# Mutating a minibinder against a bacterial 2OG-Fe(II) oxygenase

Target, a bacterial 2OG-Fe(II) oxygenase: MSNCSLIKQNGTVFLYPNLFDETEADRLYSELLIDIDWQQEHLKIYGKNVLLPRLTAWYGEKQYTYSGIEMQPRSWTESLLIIKSRIEPLSNTHFNSVLLNLYRDGNDSVSWHSDDEPELGKNPIIGSVSFGATRRFSLKHRYDRNLKRIDVELTHGSFLLMAEETQHYWLHQIPKTKKSTTPRINLTFRMIH

Starting minibinder, 63 residues: VTEEEFEELRKFAKFLVKNYGDGDDDGDNEEEVEKLAEKLAEAIEDGDDEEFDKVVNKFLNKQ

Here is the predicted structure of the unmutated complex.
Amino acid sequence: MSNCSLIKQNGTVFLYPNLFDETEADRLYSELLIDIDWQQEHLKIYGKNVLLPRLTAWYGEKQYTYSGIEMQPRSWTESLLIIKSRIEPLSNTHFNSVLLNLYRDGNDSVSWHSDDEPELGKNPIIGSVSFGATRRFSLKHRYDRNLKRIDVELTHGSFLLMAEETQHYWLHQIPKTKKSTTPRINLTFRMIH
Amino acid sequence: VTEEEFEELRKFAKFLVKNYGDGDDDGDNEEEVEKLAEKLAEAIEDGDDEEFDKVVNKFLNKQ
């Protein structure tokens, strides 16, 4: 079965909607909720204490700065290693880090951005695994406003792979929704250089 | 502000846009971040704590 990129130029984005079947996805979801050391991070700047509007956790081998917050990694858990070993062959790379985000309900979101931190290198490969509630994932081109926005659903047990120059030319987001009232876990695997 | 201080403001602006932005903006995300960092830097240079707070709270409160 061939898998075609969701974008036709300036990068590649593949979606594997059922990489983990429902039984395995349910097990991993439950294990991650219990085993991950979920934190609500904050940023202090100029006398303000601003909370990240979701729970997060950082696992892996190297320190990483995300959204202006320095994150201290914890060592891989068994569940994380299972997920990592499943996605690495599809990605043709090694991942040394994962950022987990817990979207508690449809009000938790992330607006348009790209994964362009210098530590990721020039053309980072980003592996995104989802468990729990389905959320919309949107892509838009940074420069060519004539290209239509691309919307896909990140379902329970799905894997999204972003590669090549995608982070230079495309922005992505998870918009808010009134339809989702249950949590979603996202695991964003990266290679930190 | 110094170049180092501006870089910290750019990181903060990126955080605000990424985590509290509404997603309807048709503009370049990087341009929005830069404009916000410039606005915050100007408020700091003018000693205008009220303007700084107003700019930040626009994102946090979504009023």
């Amino acid at each position: 079965m061939s898998n075609c990129s969701l974008i036709k130029q300036n990068g590649t984005v593949f979606l594997y909607p059922n990489l983990f079947d429902e039984t395995e996805a349910d097990r991993l979801y439950s294990e991650l909720l219990i085993d991950i050391d979920w934190q609500q991070e904050h940023l202090k700047i100029y006398g303000k204490n601003v909370l990240l509007p979701r729970l997060t956790a950082w696992y892996g081998e190297k320190q990483y700065t995300y959204s202006g917050i320095e994150m201290q990694p914890r060592s891989w858990t068994e569940s994380l290693l299972i997920i990592k070993s499943r996605i690495e062959p599809l990605s043709n790379t090694h991942f040394n880090s994962v950022l987990l985000n817990l979207y508690r309900d449809g009000n938790d979101s992330v607006s348009w951005h790209s994964d362009d931190e210098p530590e990721l290198g020039k053309n980072p490969i980003i592996g995104s695994v989802s468990f729990g509630a389905t959320r919309r994932f949107s892509l838009k081109h940074r420069y060519d406003r004539n290209l239509k926005r691309i919307d896909v659903e990140l379902t329970h047990g799905s894997f999204l792979l972003m590669a090549e120059e995608t982070q230079h030319y495309w922005l992505h987001q998870i918009p808010k929704t009134k339809k989702s009232t249950t949590p979603r876990i996202n695991l964003t695997f990266r290679m930190i250089h | 502000v110094t170049e180092e201080e501006f870089e910290e403001l750019r990181k903060f602006a990126k955080f605000l846009v990424k985590n509290y932005g509404d997603g309807d903006d048709d503009g370049d995300n990087e341009e929005e971040v830069e404009k916000l960092a410039e606005k915050l830097a100007e408020a700091i240079e003018d000693g205008d704590d009220e303007e700084f707070d107003k700019v930040v709270n626009k994102f946090l409160n979504k009023q």

The site on the target includes a largely hydrophobic stretch of strand and loop (L43, I45, Y46, V50, L52, P53), the S109–H113 loop with nearby Q173 and P175, and basic residues such as K48, R54, K140, R142 and R149. Below, target residues are labelled as such, and all others belong to the binder.

All structures and binding outcomes here are computed predictions, not measurements. Each trial mutates the parent sequence, meaning the best design so far. The starting design has no reliably predicted placement on the target.

## Trial 1: K11Q/Y20L/G21I

In the K11Q/Y20L/G21I variant, the predicted interaction with the target is weakened. Helix 1 loses a charge and an aromatic ring, and the following loop loses a flexible glycine. Neither design docks convincingly, so contacts cannot explain the result.

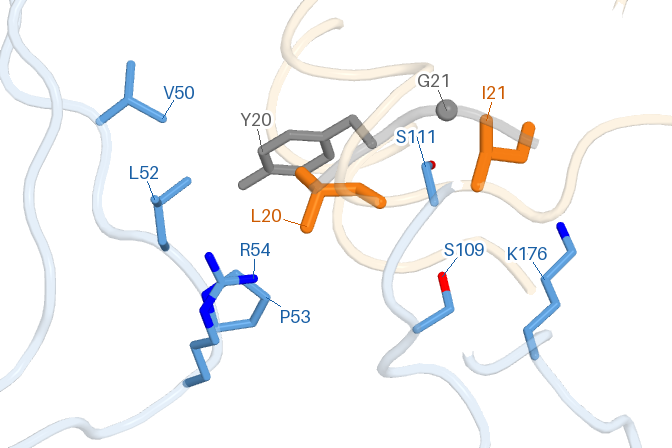
Y20L and G21I with target V50, P53, R54 and S111, showing old side chains in gray, new ones in orange and target residues in blue. Only one of the repeated predictions is pictured each time, with dashes for its possible hydrogen bonds; only those that persist from model to model count as bonds in the text.

## Trial 2: G23Q/N57D

G23Q/N57D is predicted to stabilize the complex, and the variant becomes the parent sequence. The binder now adopts a defined pose. In the loop, Q23 hydrogen-bonds to target S109, S111 and the K176 backbone and rests against target Q173 and P175, while its own backbone bonds to target W112 and Q173. On helix 3, D57 forms a salt bridge with target K48. Both a neutral amide among polar groups and an acid beside a lysine make chemical sense, and either could contribute.

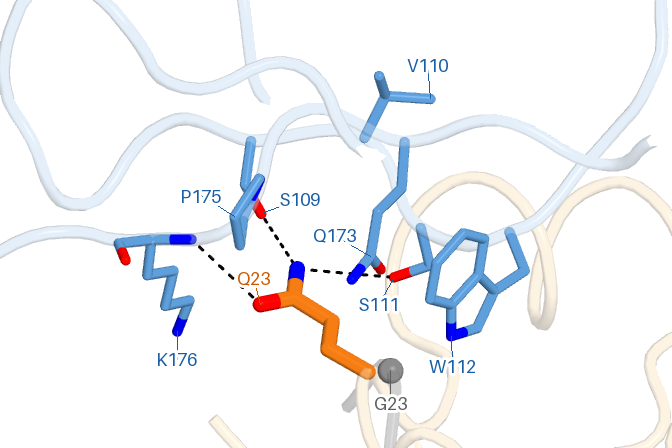
G23Q with target S109, S111, W112, Q173, P175 and K176.

## Trial 3: N29Y

Introduced into the binder, N29Y improves predicted affinity and is carried forward. On helix 2, N29 hydrogen-bonds to the backbone of target W112 and touches target L171. Tyrosine gives up that bond but lies against target W112, H113 and L171. The ring's broader packing probably outweighs the lost bond.

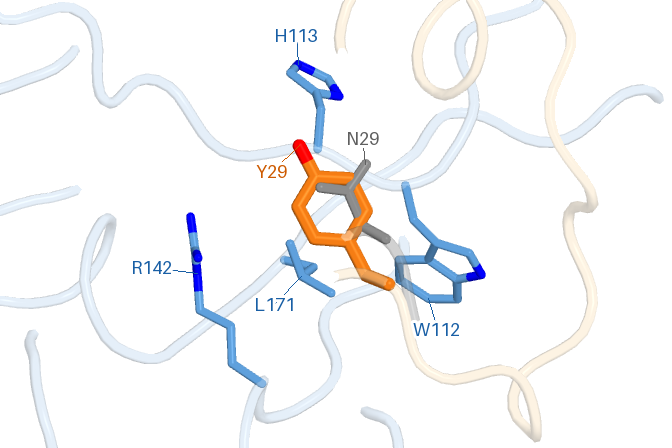
N29Y with target W112, H113, R142 and L171.

## Trial 4: Y20W/D28Q/E30Q

The predicted affinity of Y20W/D28Q/E30Q comes out far behind that of the parent sequence. W20 contacts target V50 and P53 but lacks tyrosine's hydrogen bond to the target L51 backbone. The glutamines remove salt bridges to target R145 and R142, and F15 loses target V50. The lost polar pairings are plausible causes, though their effects cannot be separated.

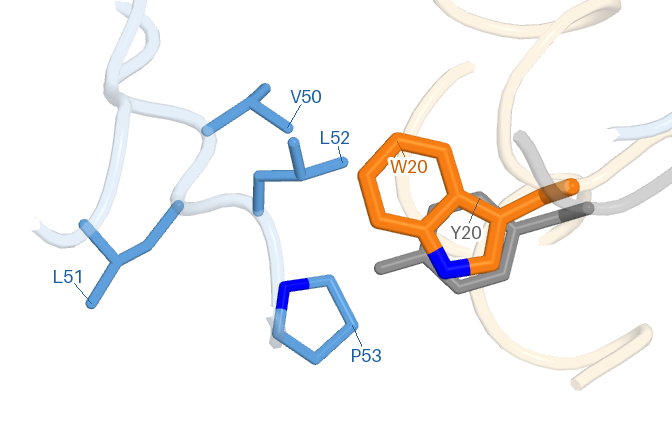
Y20W with target V50, L51, L52 and P53.

## Trial 5: D26V/Y29M/Q63N

In the D26V/Y29M/Q63N variant, the modelled interaction is roughly preserved, and the parent sequence stays. M29 keeps only target L171, while V26 settles against target W112, K140 and L171, and N63 meets target K176. D25 loses its links to target K140 and R149. The new packing may offset the losses.

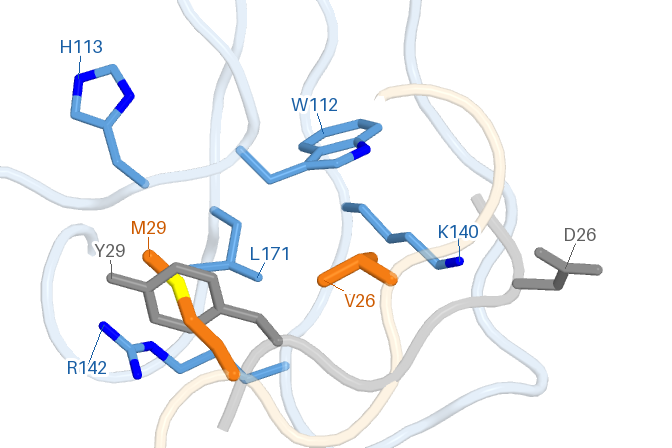
Y29M and D26V with target W112, H113, K140 and L171.

## Trial 6: F12Y/D28S/L60I

F12Y/D28S/L60I stabilizes the modelled complex, and all three mutations are kept. On helix 1, Y12 retains target L43 and I45 and exchanges target V50 for Y46. I60 sits more firmly on target V50 than leucine does, and L16 and F52 both reach target I45. Fuller coverage of this hydrophobic patch may explain the gain, which comes even though S28 gives up the salt bridge to target R145.

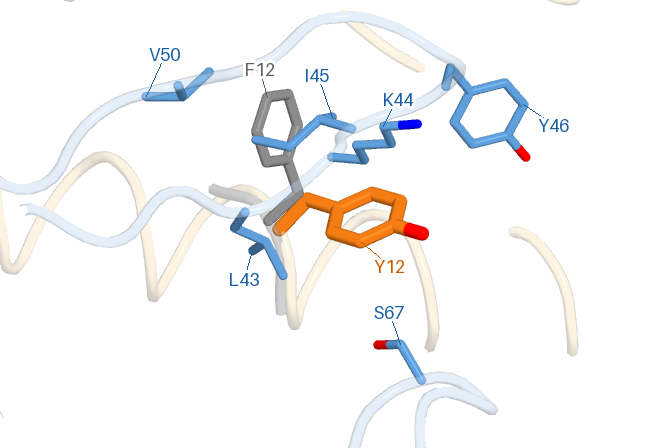
F12Y with target L43, I45, Y46 and V50.

## Trial 7: Y20H/G27E/K62S

Introducing Y20H/G27E/K62S compromises predicted affinity. H20 keeps the hydrogen bond to the target L51 backbone but loses contact with target V50 and P53. E27 retains a backbone bond to target K140, and position 62 makes no lasting contact either way. Together with Y20W, this suggests that tyrosine suits position 20 by supplying both packing and a hydrogen bond.

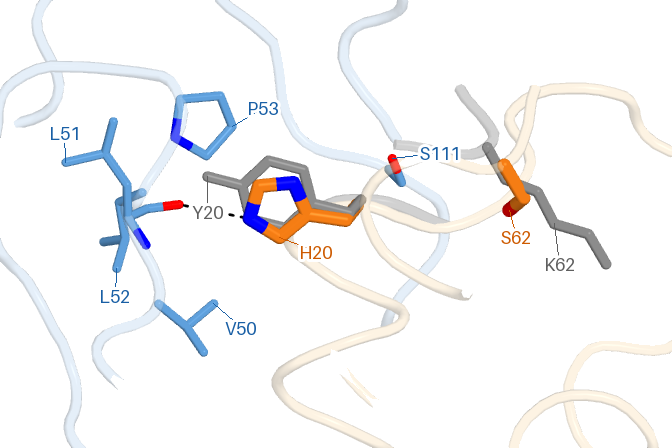
Y20H and K62S with target V50, L51 and P53.

## Trial 8: V17I/D53F/V56I

In predicted affinity, V17I/D53F/V56I comes out about even with the parent sequence and is not adopted. On helix 3, F53 adds target Y46 and I56 adds target I45, while position 17 still only grazes target S111 and W112. Elsewhere, L16 loses target I45 and Y29 loses target W112, so gains and losses may cancel.

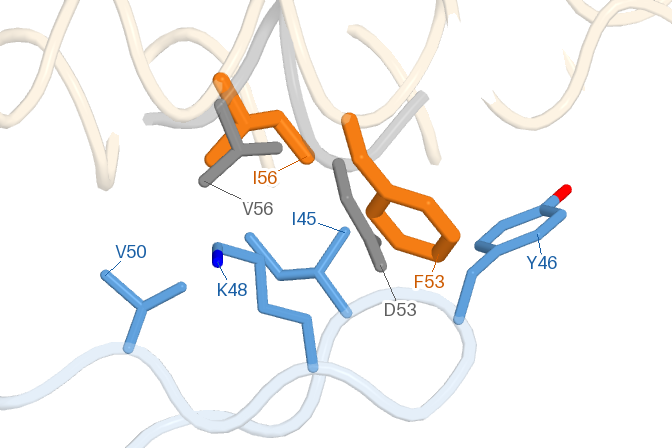
V56I and D53F with target I45, Y46 and K48.

## Trial 9: E30D/V56I/Q63N

In the E30D/V56I/Q63N variant, the predicted interaction is strengthened, making this the parent sequence. The shorter D30 keeps the salt bridge to target R142, and Y29 shifts from target W112 to R142. I56, one carbon larger than valine, spans target I45 and K48, while N63 has no stable partner. V56I and Q63N each appear in an earlier neutral trial, so the gain may depend on E30D or on the combination.

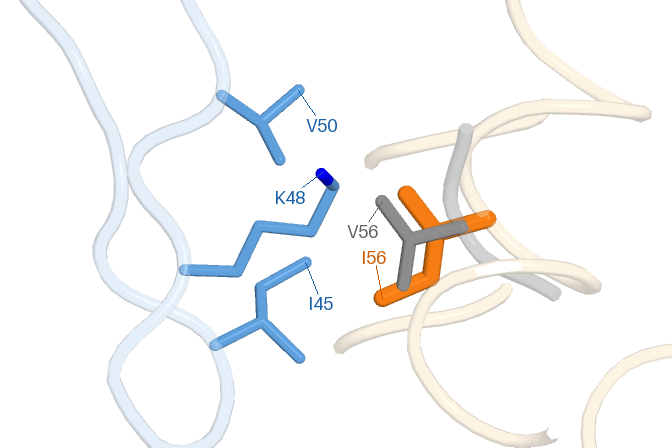
V56I with target I45, K48 and V50.

## Trial 10: V17I/D24N/D53F

V17I/D24N/D53F is predicted to destabilize the complex severely, leaving no dependable pose. Because V17I and D53F are tolerated in trial 8, suspicion falls on D24N, although the background differs. D24 only brushes target R149, so its contacts do not explain a loss this large. Its charge may matter near this basic surface.

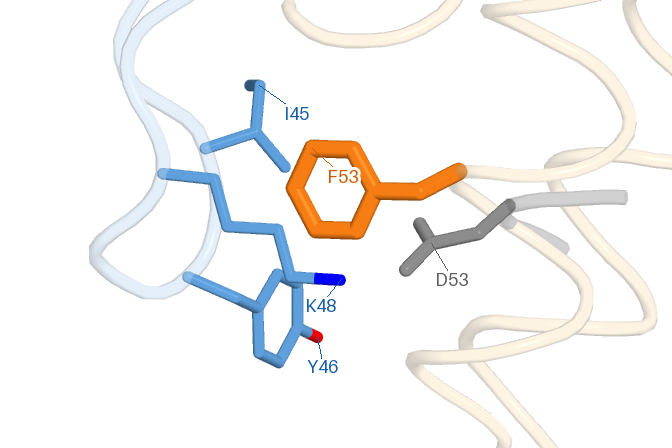
D53F with target I45, Y46 and K48.

## Trial 11: E8Y/L16W

Introduced into helix 1, E8Y/L16W sharply reduces predicted affinity. Position 8 remains marginal to the interface. W16 contacts target V50 in place of I45, F52 and I56 also lose target I45, and N19 loses target P53. The bulky indole may disrupt a cluster that leucine fits neatly.

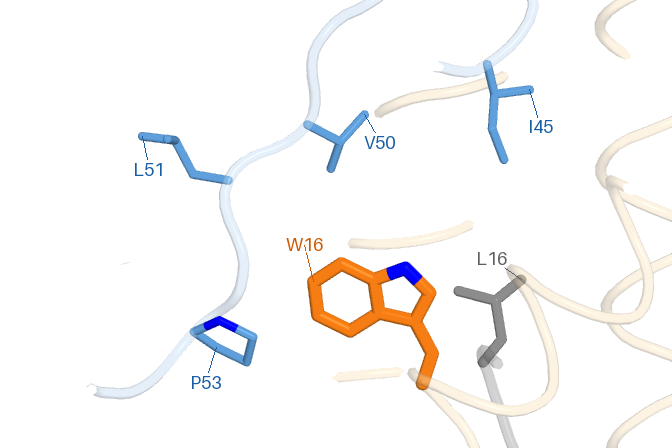
L16W with target I45, V50 and P53.

## Trial 12: Y12F/E32K

The computed affinity of Y12F/E32K is about level with that of the parent sequence, which is retained. F12 keeps target L43 and I45 and swaps target Y46 for V50, while position 32 stays off the interface. L16, F52 and I56 all lose target I45 at little apparent cost. Neither those contacts nor the Y12 hydroxyl therefore seems sufficient to explain trials 6 and 11.

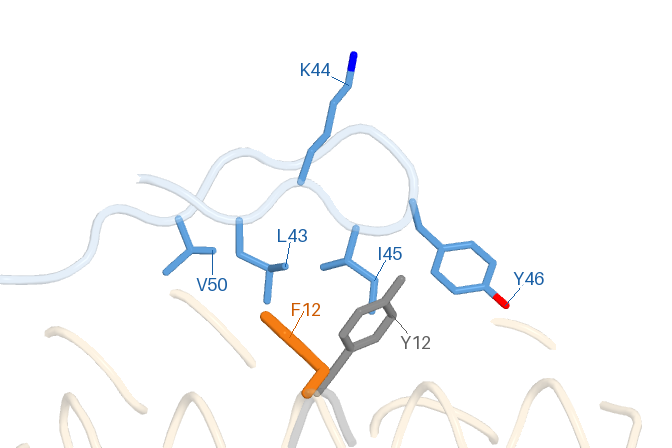
Y12F with target L43, I45, Y46 and V50.

## Trial 13: K18I/D22Y/Q23D

In the K18I/D22Y/Q23D variant, the predicted interaction is greatly weakened. D23 retains only target P175, probably because aspartate is shorter than glutamine and its side chain cannot donate hydrogen bonds. I18 removes a positive charge near target R54 but loses target V110, and position 22 stays peripheral. The vanished Q23 network is the likeliest cause, though it is not tested alone.

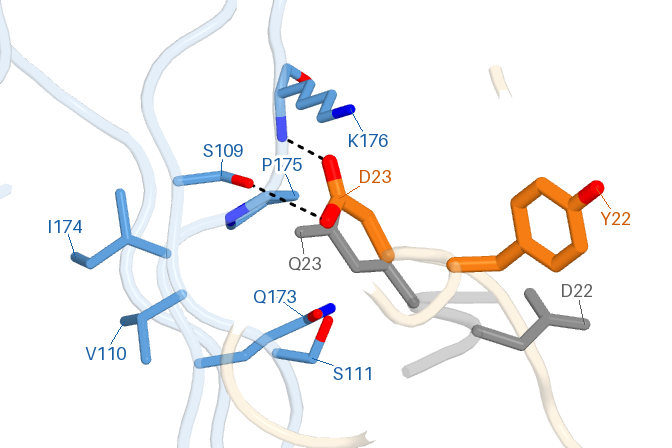
Q23D and D22Y with target S109, S111, Q173, P175 and K176.

## Trial 14: F15W/N19W/I60M

F15W/N19W/I60M destabilizes the modelled complex. W15 adds target Y66 and S67, and M60 keeps target V50. W19 spreads over target L52, P53, R54 and V110 but forfeits asparagine's hydrogen bond to target R54. Q23 also loses bonds to target S111 and Q173. The added bulk seems a poor exchange for these polar contacts.

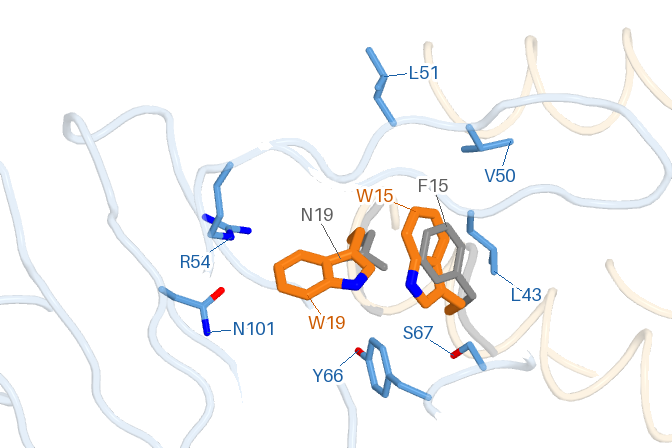
F15W and N19W with target L43, V50, R54, Y66 and S67.

## Trial 15: Y12W/K18L/Q23L

Introducing Y12W/K18L/Q23L severely compromises expected affinity, and the binder can no longer be placed with confidence. Leucine cannot reproduce the side-chain hydrogen bonds of Q23, which fits trial 13. The larger ring at position 12 and the loss of K18 may also contribute.

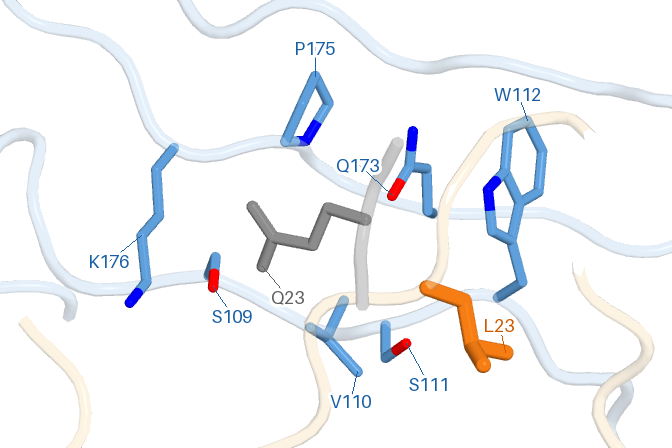
Q23L with target S109, S111, W112, Q173 and P175.

## Trial 16: Y12F/V17F/K18T

Set against the parent sequence, Y12F/V17F/K18T comes out behind in predicted affinity. F12 behaves much as in trial 12, and F17 only skims the target. T18 keeps the backbone bond to target S111 and the contact with target H113 but, like I18, loses target V110. Lysine's long aliphatic stem may be worth its unfavorable proximity to target R54.

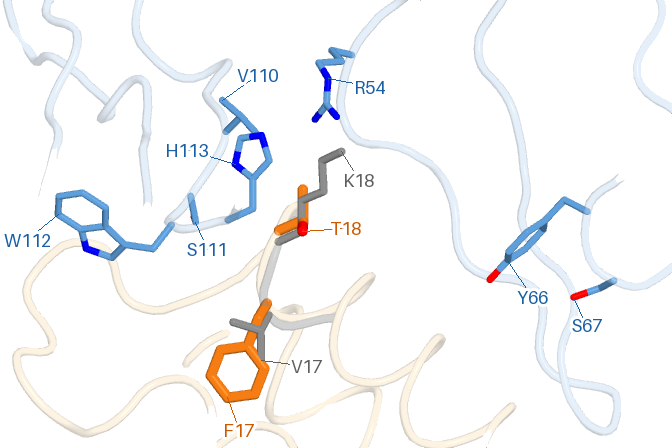
K18T and V17F with target R54, V110, S111, W112 and H113.

## Trial 17: N19V/S28W/D53Q

In the N19V/S28W/D53Q variant, the computed interaction is much weaker. V19 still touches target P53 but cannot hydrogen-bond to target R54. W28 leans on target R145, Q53 largely withdraws from target K48, and I56 and I60 lose target I45 and V50, respectively. As with N19W, the missing bond may account for part of the loss.

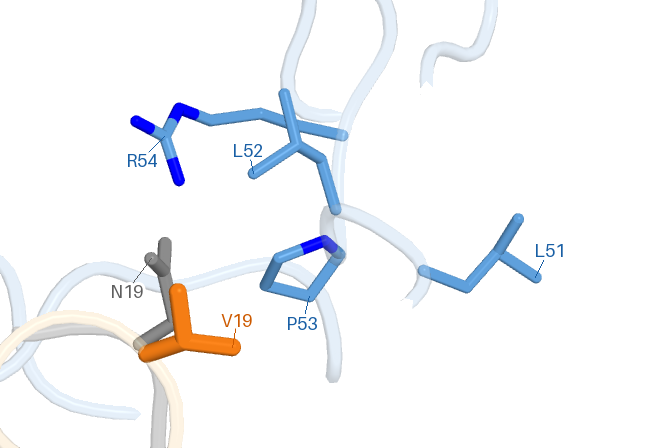
N19V with target L52, P53 and R54.

## Trial 18: L16R/D53E/I56V

L16R/D53E/I56V is predicted to destabilize the complex strongly. R16 leaves target I45, V56 has no persistent contact, and Y20 loses its bond to the target L51 backbone. A new salt bridge from E53 to target K48 does not rescue the variant. Since earlier parent sequences tolerate V56, a long, charged side chain at position 16, beside the hydrophobic patch, is a plausible cause.

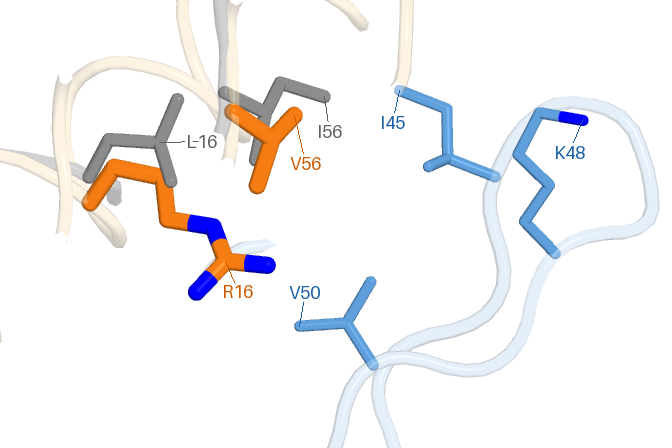
I56V and L16R with target I45, K48 and V50.

## Final design: F12Y/G23Q/D28S/N29Y/E30D/V56I/N57D/L60I/Q63N

The best design is the trial 9 variant, which also carries the mutations of trials 2, 3 and 6. It has a confidently modelled interface and is predicted to bind far better than the start.

Final sequence: VTEEEFEELRKYAKFLVKNYGDQDDDGSYDEEVEKLAEKLAEAIEDGDDEEFDKVIDKFINKN

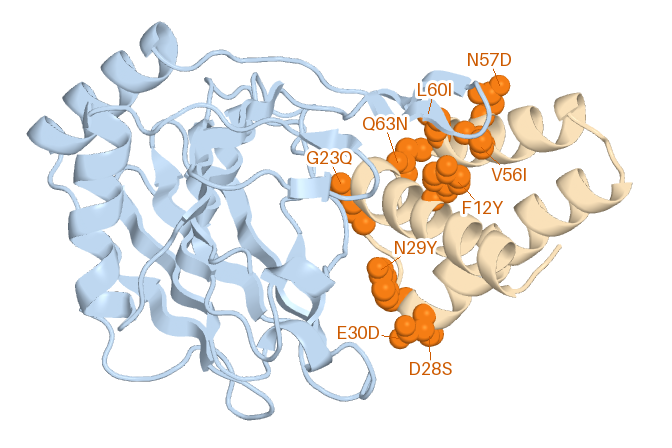
The whole final complex, with the target in pale blue, the binder in pale orange and side chains that differ from the start as orange spheres.

## What this target wants from a binder

The predictions favor glutamine at binder position 23, where it can hydrogen-bond to target S109, S111 and the K176 backbone. Nearby, they favor N19 for target R54, Y20 for target L51 and P53, and the long K18 side chain against target V110 and H113.

Over target L43, I45, Y46, V50 and L52, they favor moderately sized hydrophobic residues: tyrosine or phenylalanine at position 12, along with F15, L16, F52, I56 and I60. At the basic surfaces they favor acids, with D57 paired to target K48, D30 to target R142 and D26 to target R149, and D24 is probably worth keeping. Y29, which ends up against target R142 and L171, is the only mutation tested alone, so the other preferences are inferences.

The predictions disfavor variants that replace Q23, shorten K18, put arginine at position 16 or crowd helix 1 with tryptophan. Extra contact area does not appear to help when it costs the hydrogen bonds made by positions 19, 20 and 23.